# A minibinder against the UPF0102 protein GX406_07690

The starting design was a 71-residue minibinder that lay against a helix of its target, the UPF0102 protein GX406_07690 from Microbacteriaceae, and against the loop and strand that follow that helix. All structures and binding effects described here were computed, not measured in a laboratory.

Target sequence: MDGFSQCAGNPRCRLSSGELGQAGEQLAADHLASQGFRILARNWRSSRGEIDIVAASGQTVVFAEVKTRRSLRAGIPLEAITVAKLARIRHLAAEWLAATGTHSEEIRVDVYAIVHEHPTTRLQHIQAVG

Starting design: MSEEDERRAREPIRRYRRRFYEGYNIIIIEYRDRRSGRLVVEIIFEETGRRAVFYFNSERSARRVVRFFLQ

Predicted complex (target, then binder):
């Protein structure tokens, strides 16, 4: 279900920040599924942070960070991920793998950059960041 | 010295330590499992001793997983 369409046709309707984030995450999950990945977890938390999506296909496990904004204002790259954030995601990936016992031969971090400027939504999938 | 430490010393062993930006560290140990002959990578959380254990049929795959955590 595309959560962005709940405001379709109504220019005064705006998603809350939480609704926007949930719609973006669903779009990213749908995109991963369309690429053949099975979604293994969403919003998985530890004391050190949160992983937005964990997905797998064959022996590859993807840890996806989803960033959703209302507009792409001039000069601000949505896909940017700091070195500190990437390191945190890698640590969280280790925690998730240890907690679940999931075997993998390839592990990567992907970023979904999503801009929803009603009525349009743009999605950029950046694979294997870092 | 434990028997496990001696076993690891006889097999190809690579050991790395990765410090994450939040002060958390992991130790990465690579060795060959004597029983199965497979390459093993263990990711050990220094603070808790918890482990993620990976078995590989190829060095290339083991290298990819190690590289992911060292980057």
């Amino acid at each position: 279900m595309d959560g962005f369409s709940q405001c379709a046709g109504n220019p005064r309707c705006r998603l809350s920040s939480g609704e926007l984030g949930q719609a973006g995450e669903q779009l990213a999950a749908d995109h991963l599924a369309s690429q053949g990945f099975r979604i293994l977890a969403r919003n998985w938390r530890s004391s050190r942070g949160e992983i937005d999506i964990v997905a797998a296909s064959g022996q590859t496990v993807v840890f996806a960070e989803v960033k959703t904004r209302r507009s792409l204002r001039a000069g601000i790259p949505l896909e940017a991920i700091t070195v500190a954030k990437l390191a945190r995601i890698r640590h969280l990936a280790a925690e998730w793998l240890a907690a679940t016992g999931t075997h993998s031969e390839e592990i990567r971090v992907d970023v979904y950059a999503i801009v929803h400027e009603h009525p349009t939504t743009r999605l950029q999938h950046i694979q294997a960041v870092g | 010295m434990s028997e496990e430490d001696e076993r690891r010393a006889r097999e190809p062993i690579r050991r790395y330590r990765r410090r994450f930006y939040e002060g958390y560290n992991i130790i990465i140990i690579e060795y060959r499992d004597r029983r199965s002959g497979r390459l093993v990578v263990e990711i050990i959380f220094e603070e808790t001793g918890r482990r993620a254990v990976f078995y590989f049929n190829s060095e290339r795959s083991a290298r990819r997983v190690v590289r992911f955590f060292l980057q």

Binder residues F20, Y24, F45 and A52 lined the target helix from A87 to A98, with Y24 also reaching target R48. The binder's F54, V65, F68 and F69 gathered around target I107. Hydrogen bonds ran from the binder's Y55 backbone, S61 and Q71 to target H103, E105 and R90, respectively, and binder R18 sat near the like charge of target R90. Each variant was made from the best design so far and compared with it.

## 1. E22M

Binder E22 lay in a loop and had no lasting contact with the target. Changing it to methionine weakened the predicted interaction, and the change was dropped. M22 found no steady partner either, so the contacts did not explain the loss.

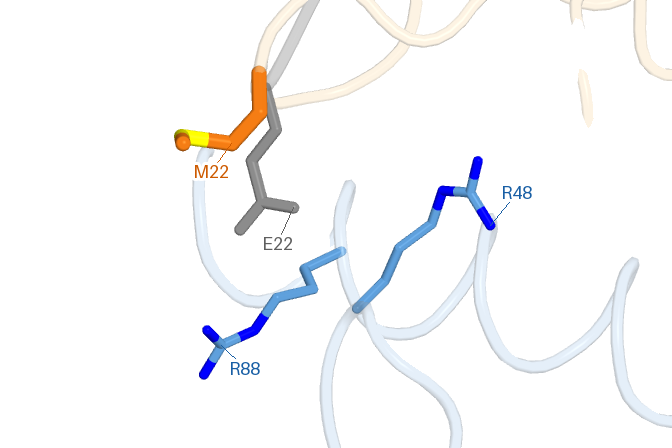
E22M near target R48 and R88, with the old side chain in gray, the new one in orange and target residues in blue. The close-ups each come from a single predicted structure, whose polar contacts are dashed; a bond that most other predictions lack is treated as absent in the text.

## 2. R51M

R51, on the binder's fourth strand, only grazed target A98. When R51M was put into the binder, predicted affinity fell, and arginine stayed. Methionine grazed the same residue, leaving no evident cause at the interface.

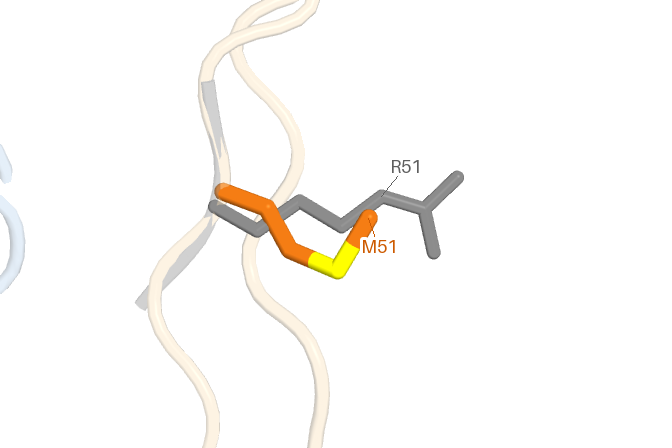
R51M, with no target residue near enough to be drawn.

## 3. F20Y/E22D

Binder loop residue F20 rested against target A87, R90 and H91, while E22 had no steady partner. The F20Y/E22D form was predicted to grip the target less tightly and was set aside. Y20 kept target A87 and H91 but lost R90, and D22 brushed target R48 and R88. The lost packing may have mattered, but neither change was tested alone.

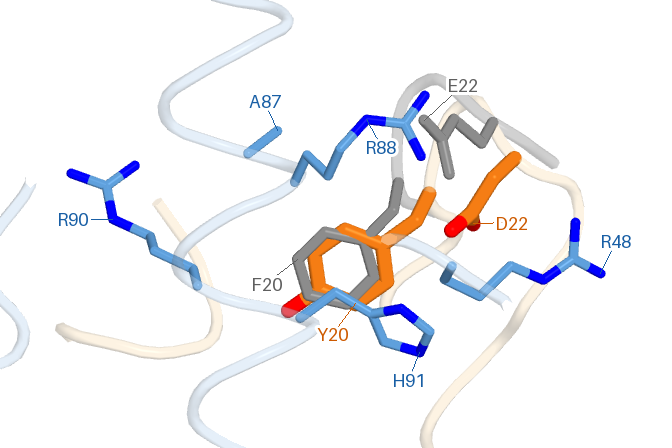
F20Y/E22D with target R48, A87, R88, R90 and H91.

## 4. F45W

F45, on the binder's third strand, lay against H91, A94 and E95 of the target helix. The binder with F45W was a far weaker candidate in the predictions, and phenylalanine was retained. The variant could not be placed reliably on the target. The larger indole ring may not have fitted so close to the helix.

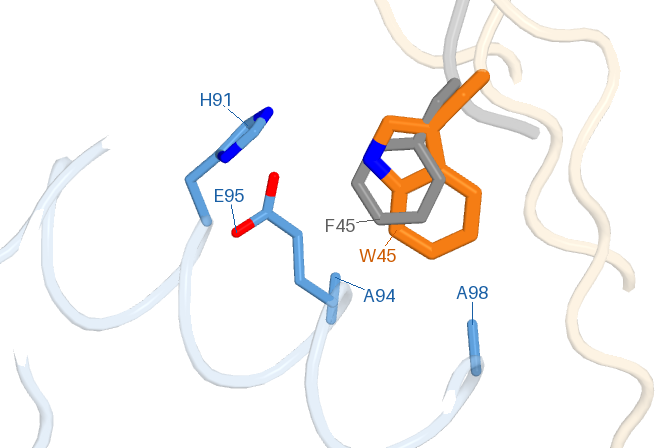
F45W with target H91, A94, E95 and A98.

## 5. F54M/F69H

F54, on the binder's fourth strand, touched target L97 and I107, and F69, on its second helix, touched target A94 and I107. F54M/F69H was expected to impair binding severely and was discarded. No dependable bound arrangement emerged. A polar histidine may have suited this nonpolar patch poorly, although its effect could not be separated from that of M54.

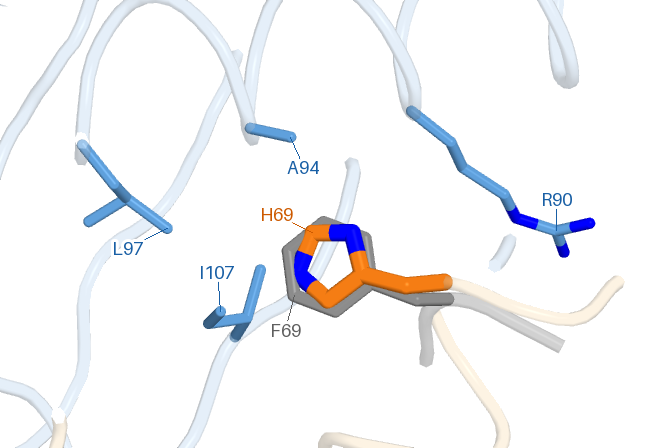
F69H with target R90, A94, L97 and I107.

## 6. I26T/V65I

I26, on the binder's second strand, made glancing contact with target H91, while V65, on its second helix, met target E105 and I107. Together the changes weakened the modelled interaction, and neither was kept. The variant's position on the target was uncertain, so the loss could not be traced to particular contacts.

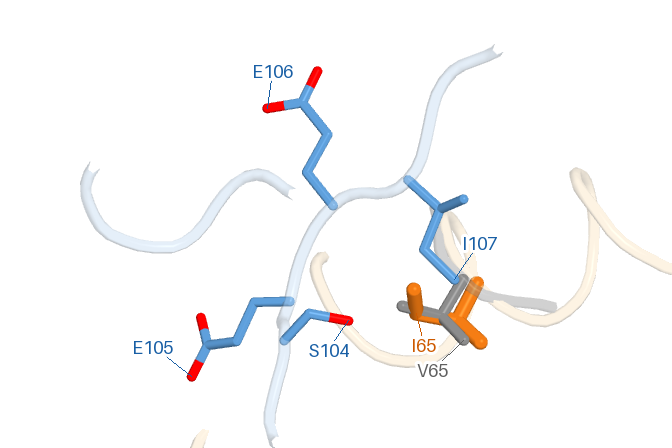
V65I with target S104, E105, E106 and I107.

## 7. E22Y/R51W

Aromatic rings replaced binder E22, which had no steady contact, and R51, which skimmed target A98. With both in the binder, predicted affinity fell sharply, and the pair was rejected. The complex had no trustworthy geometry, and the share of each change in the loss remained unknown.

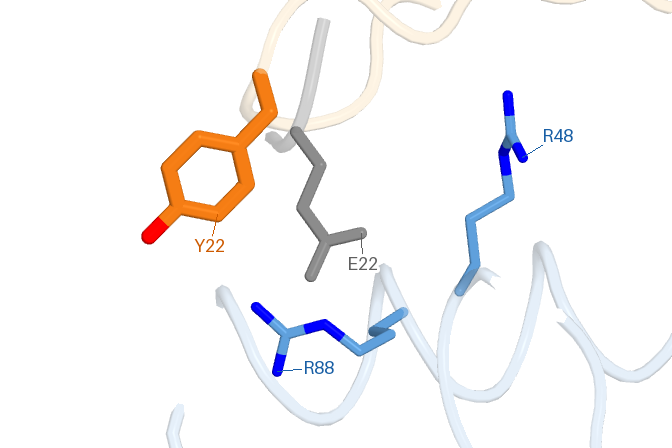
E22Y with target R48 and R88.

## 8. F68M

From the binder's second helix, F68 spanned R90 and A93 on the target helix and I107, R108 and V109 on the target strand. The F68M form was predicted to grip far less tightly, so F68 stayed. No convincing placement was found for the variant. A slender, flexible methionine probably could not replace a broad ring lying between helix and strand.

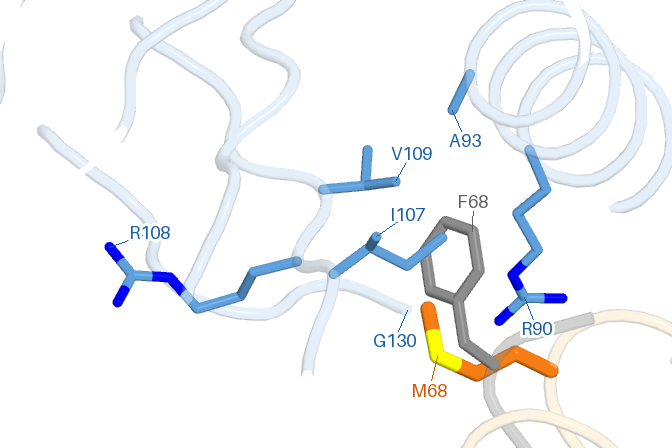
F68M with target R90, A93, I107, R108, V109 and G130.

## 9. F54V

Binder F54, in contact with target L97 and I107, was now changed alone. The binder with F54V was a weaker predicted candidate than the best design so far and went no further. V54 only brushed target L97 and S104, while binder F69 gained contact with L97. Valine apparently gave up the ring's packing without offering enough in return.

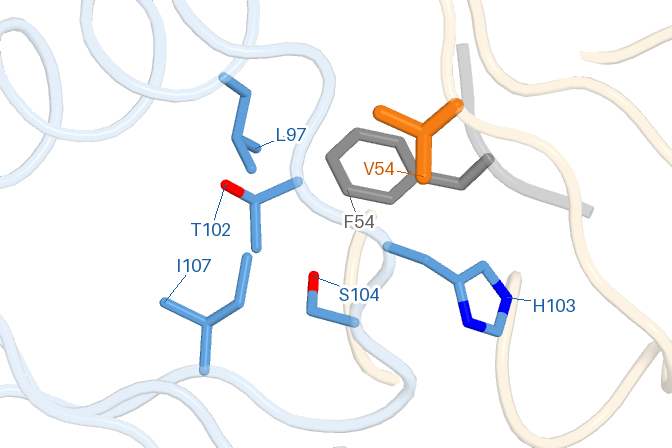
F54V with target L97, T102, H103, S104 and I107.

## 10. E22S/R51S

Serines replaced binder E22, still without a steady partner, and R51, at the fringe of target A98. E22S/R51S was expected to impair binding and was not adopted. S22 lightly touched target H91, and S51 remained at the fringe of target A98. Such marginal contacts offered no explanation.

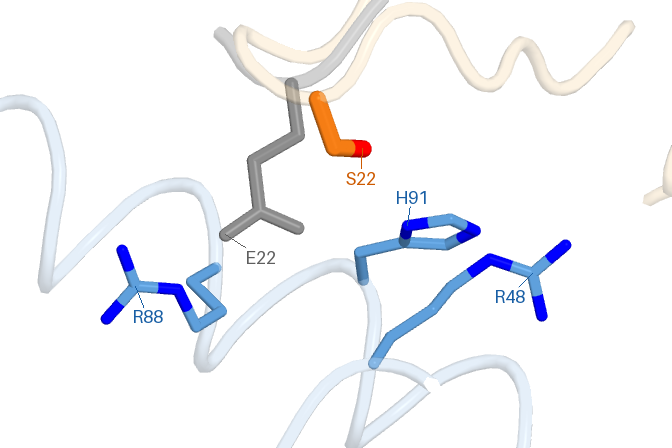
E22S with target R48, R88 and H91.

## 11. F54N

A small polar amide replaced the binder's F54 ring, which lay against target L97 and I107. F54N strengthened the predicted interaction, and this variant became the best design so far. N54 lightly touched the target loop at T102, H103 and S104, while binder F69 added packing against target A93 and L97.

Smaller size alone was an unlikely explanation, since valine had fared worse than phenylalanine. Asparagine plausibly suited the polar loop better, while F69 took over the nonpolar surface.

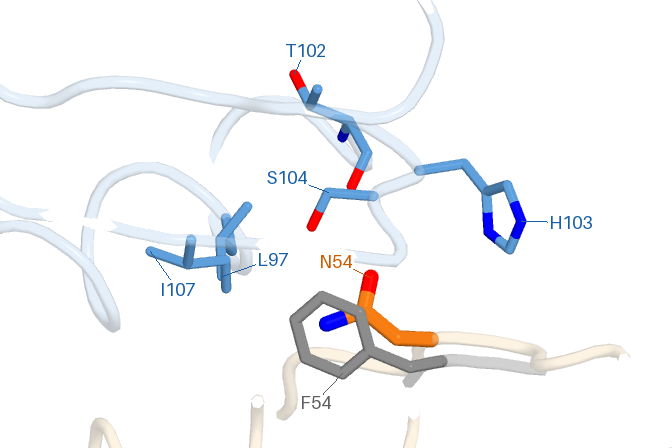
F54N with target L97, T102, H103, S104 and I107.

## 12. Y24G

In the F54N design, binder loop residue Y24 leaned on target R48 and H91 and hydrogen-bonded to R48. When Y24G was introduced, predicted affinity rose, and the change was carried forward.

The G24 backbone formed a hydrogen bond to target H91. Target R48 gained a hydrogen bond from the binder's G23 backbone and a salt bridge with binder E47. Binder F20 lost contact with target A87 and R90, and binder R18 no longer sat close to the like charge of R90. Glycine's flexibility and lack of bulk probably let the loop settle into a more favorable arrangement.

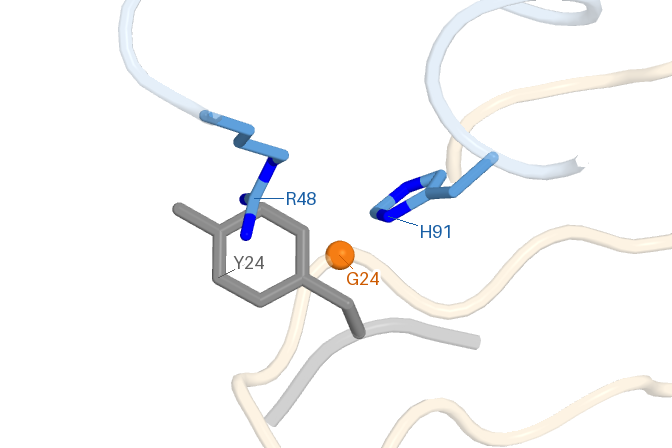
Y24G with target R48 and H91.

## 13. E47R

This change reversed the charge of binder loop residue E47, the salt-bridge partner of target R48. The E47R form was computed to grip less tightly, and glutamate was kept. R47 put a positive charge beside that arginine, and binder G24 lost its bond to target H91. Repulsion in place of attraction likely outweighed the new contacts of binder F20 with target A87 and binder F68 with target G130.

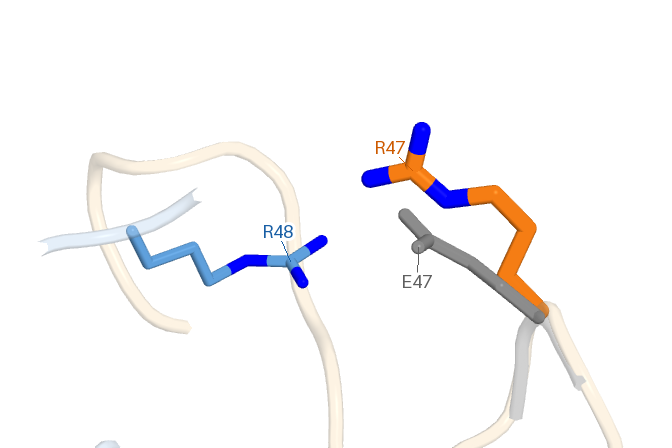
E47R with target R48.

## 14. A52Q

A52, on the binder's fourth strand, nestled against target L97 and A98. The binder with A52Q came out as a weaker predicted candidate, so alanine remained. Glutamine touched the same residues, so the contacts gave no clear reason, though a longer polar side chain may have been ill suited to this nonpolar spot.

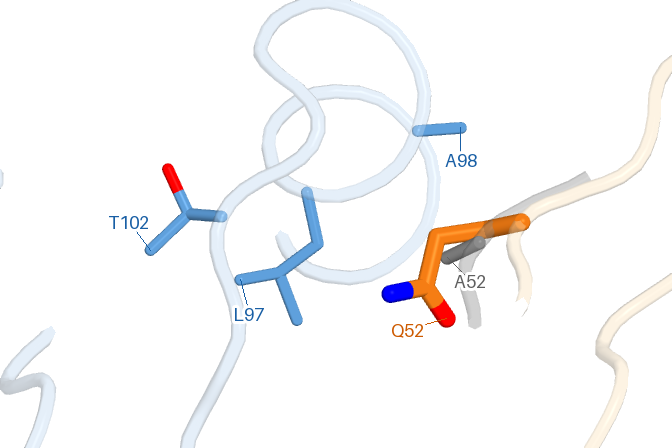
A52Q with target L97, A98 and T102.

## 15. V65F

In the best design so far, V65 on the binder's second helix rested against target I107. V65F was expected to improve binding, and it joined F54N and Y24G. F65 reached target L97 as well as I107, although binder G23 lost its bond to target R48 and binder F45 its contact with target H91.

The new ring touched the same residues that F54 once had, and may have filled space opened by F54N. The earlier V65I was no direct comparison, having come with I26T while F54 was still present.

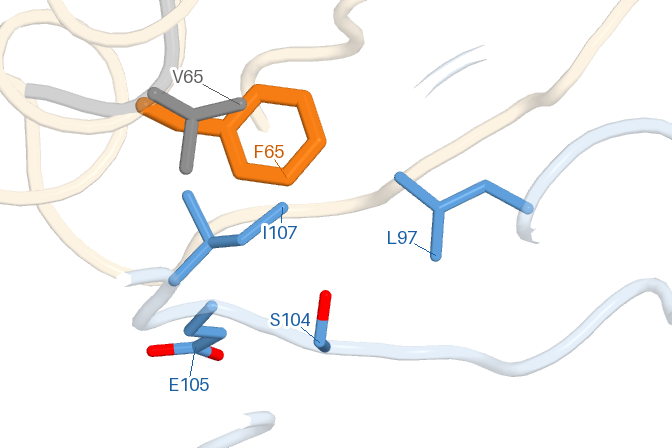
V65F with target L97, S104, E105 and I107.

## 16. R18Y

R18, on the binder's first strand, by now only grazed target A87. R18Y greatly weakened the predicted interaction and was dropped. Tyrosine grazed the same residue, while binder F68 gained contact with target G130 and binder G24 lost its bond to target H91. A disturbed loop may have contributed, but these small shifts did not account for so large a loss.

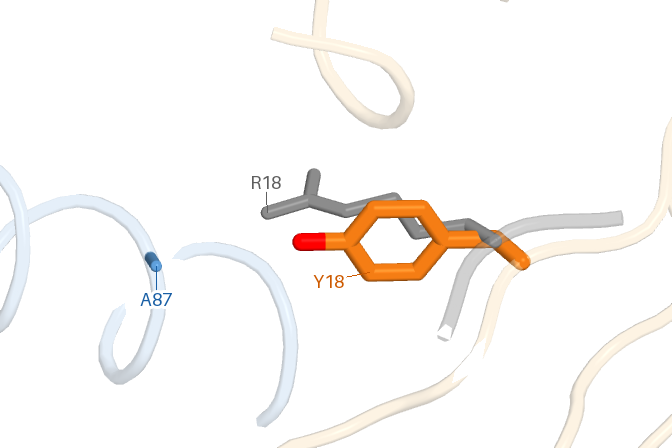
R18Y with target A87.

## 17. F20S

At this stage the binder's F20 lay against target H91 alone. When F20S was put in, computed affinity fell, and the variant was set aside. Serine still touched target H91 and binder F45 regained contact with it, but the hydrogen bond from binder G24 was lost. A ring at position 20 may have helped support the loop's shape.

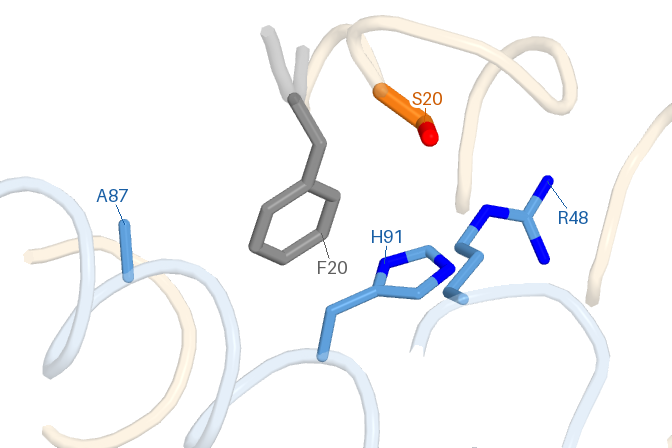
F20S with target R48, A87 and H91.

## 18. F20Y/E22Y

Binder F20 rested on target H91, and binder E22 now made a backbone hydrogen bond to target R48. The F20Y/E22Y form was predicted to grip more tightly, and both changes were kept. Y20 stayed on target H91, while Y22 lay against target R48, R88 and H91 and hydrogen-bonded to H91. Binder F45 regained target H91, and binder F68 lost a backbone bond to target R90.

Tyrosine can lie flat against arginine and histidine while offering a hydroxyl, which may explain the gain, though neither change was isolated. Each had appeared in an unsuccessful pair on the starting design, so their value probably depended on each other or on the intervening changes.

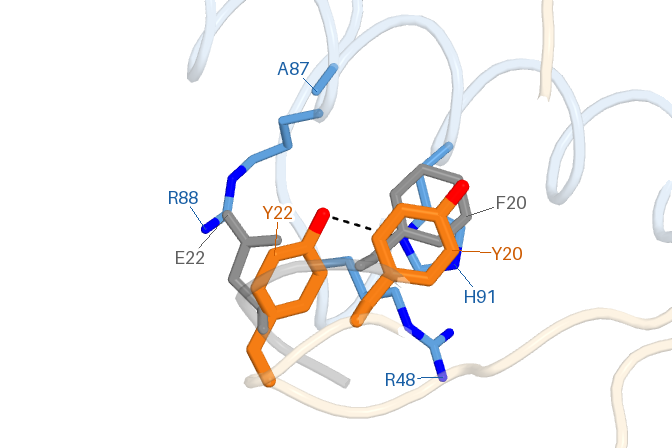
F20Y/E22Y with target R48, A87, R88 and H91.

## The final design and what the target favors

The best design overall carried F20Y/E22Y/Y24G/F54N/V65F. It was predicted to bind far better than the starting design, and its interface was modelled with confidence.

Final design: MSEEDERRAREPIRRYRRRYYYGGNIIIIEYRDRRSGRLVVEIIFEETGRRAVNYFNSERSARRFVRFFLQ

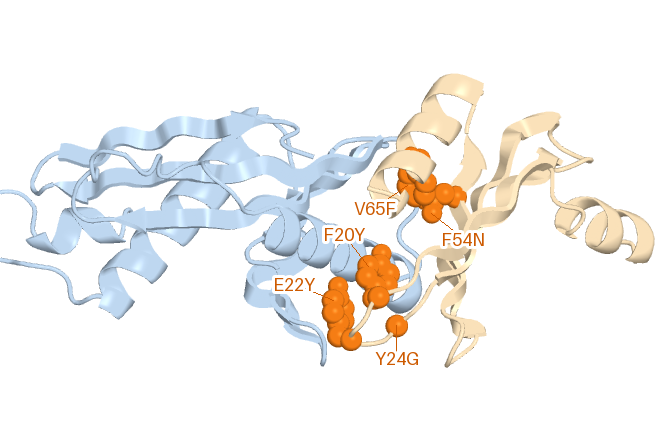
The final complex, with the target in pale blue, the binder in pale orange and side chains that differ from the start as orange spheres.

The predictions favored an aromatic core over the target's helix and strand. Binder F45 covered the helix around target A94, while binder F65, F68 and F69 surrounded target I107 and between them reached A93, A94 and L97. Beside this core, they preferred a small alanine at binder position 52 and a polar asparagine at 54, which in the final design hydrogen-bonded to the backbone of target S104. Polar contacts completed the rim, including salt bridges from binder R38 and R64 to target E105 and E106 and hydrogen bonds from binder Y55 and Q71 to target H103 and R90, though these positions were never varied.

Around target R48, R88 and H91, the predictions favored a binder loop with glycine at 24 and tyrosines together at 20 and 22, supported by an acidic residue at 47. They argued strongly against tryptophan at binder position 45, methionine at 68 and tyrosine at 18, and also against a positive charge at 47, serine at 20, glutamine at 52 and valine at 54. They favored keeping the binder's arginines at 18 and 51, even though neither had much contact with the target.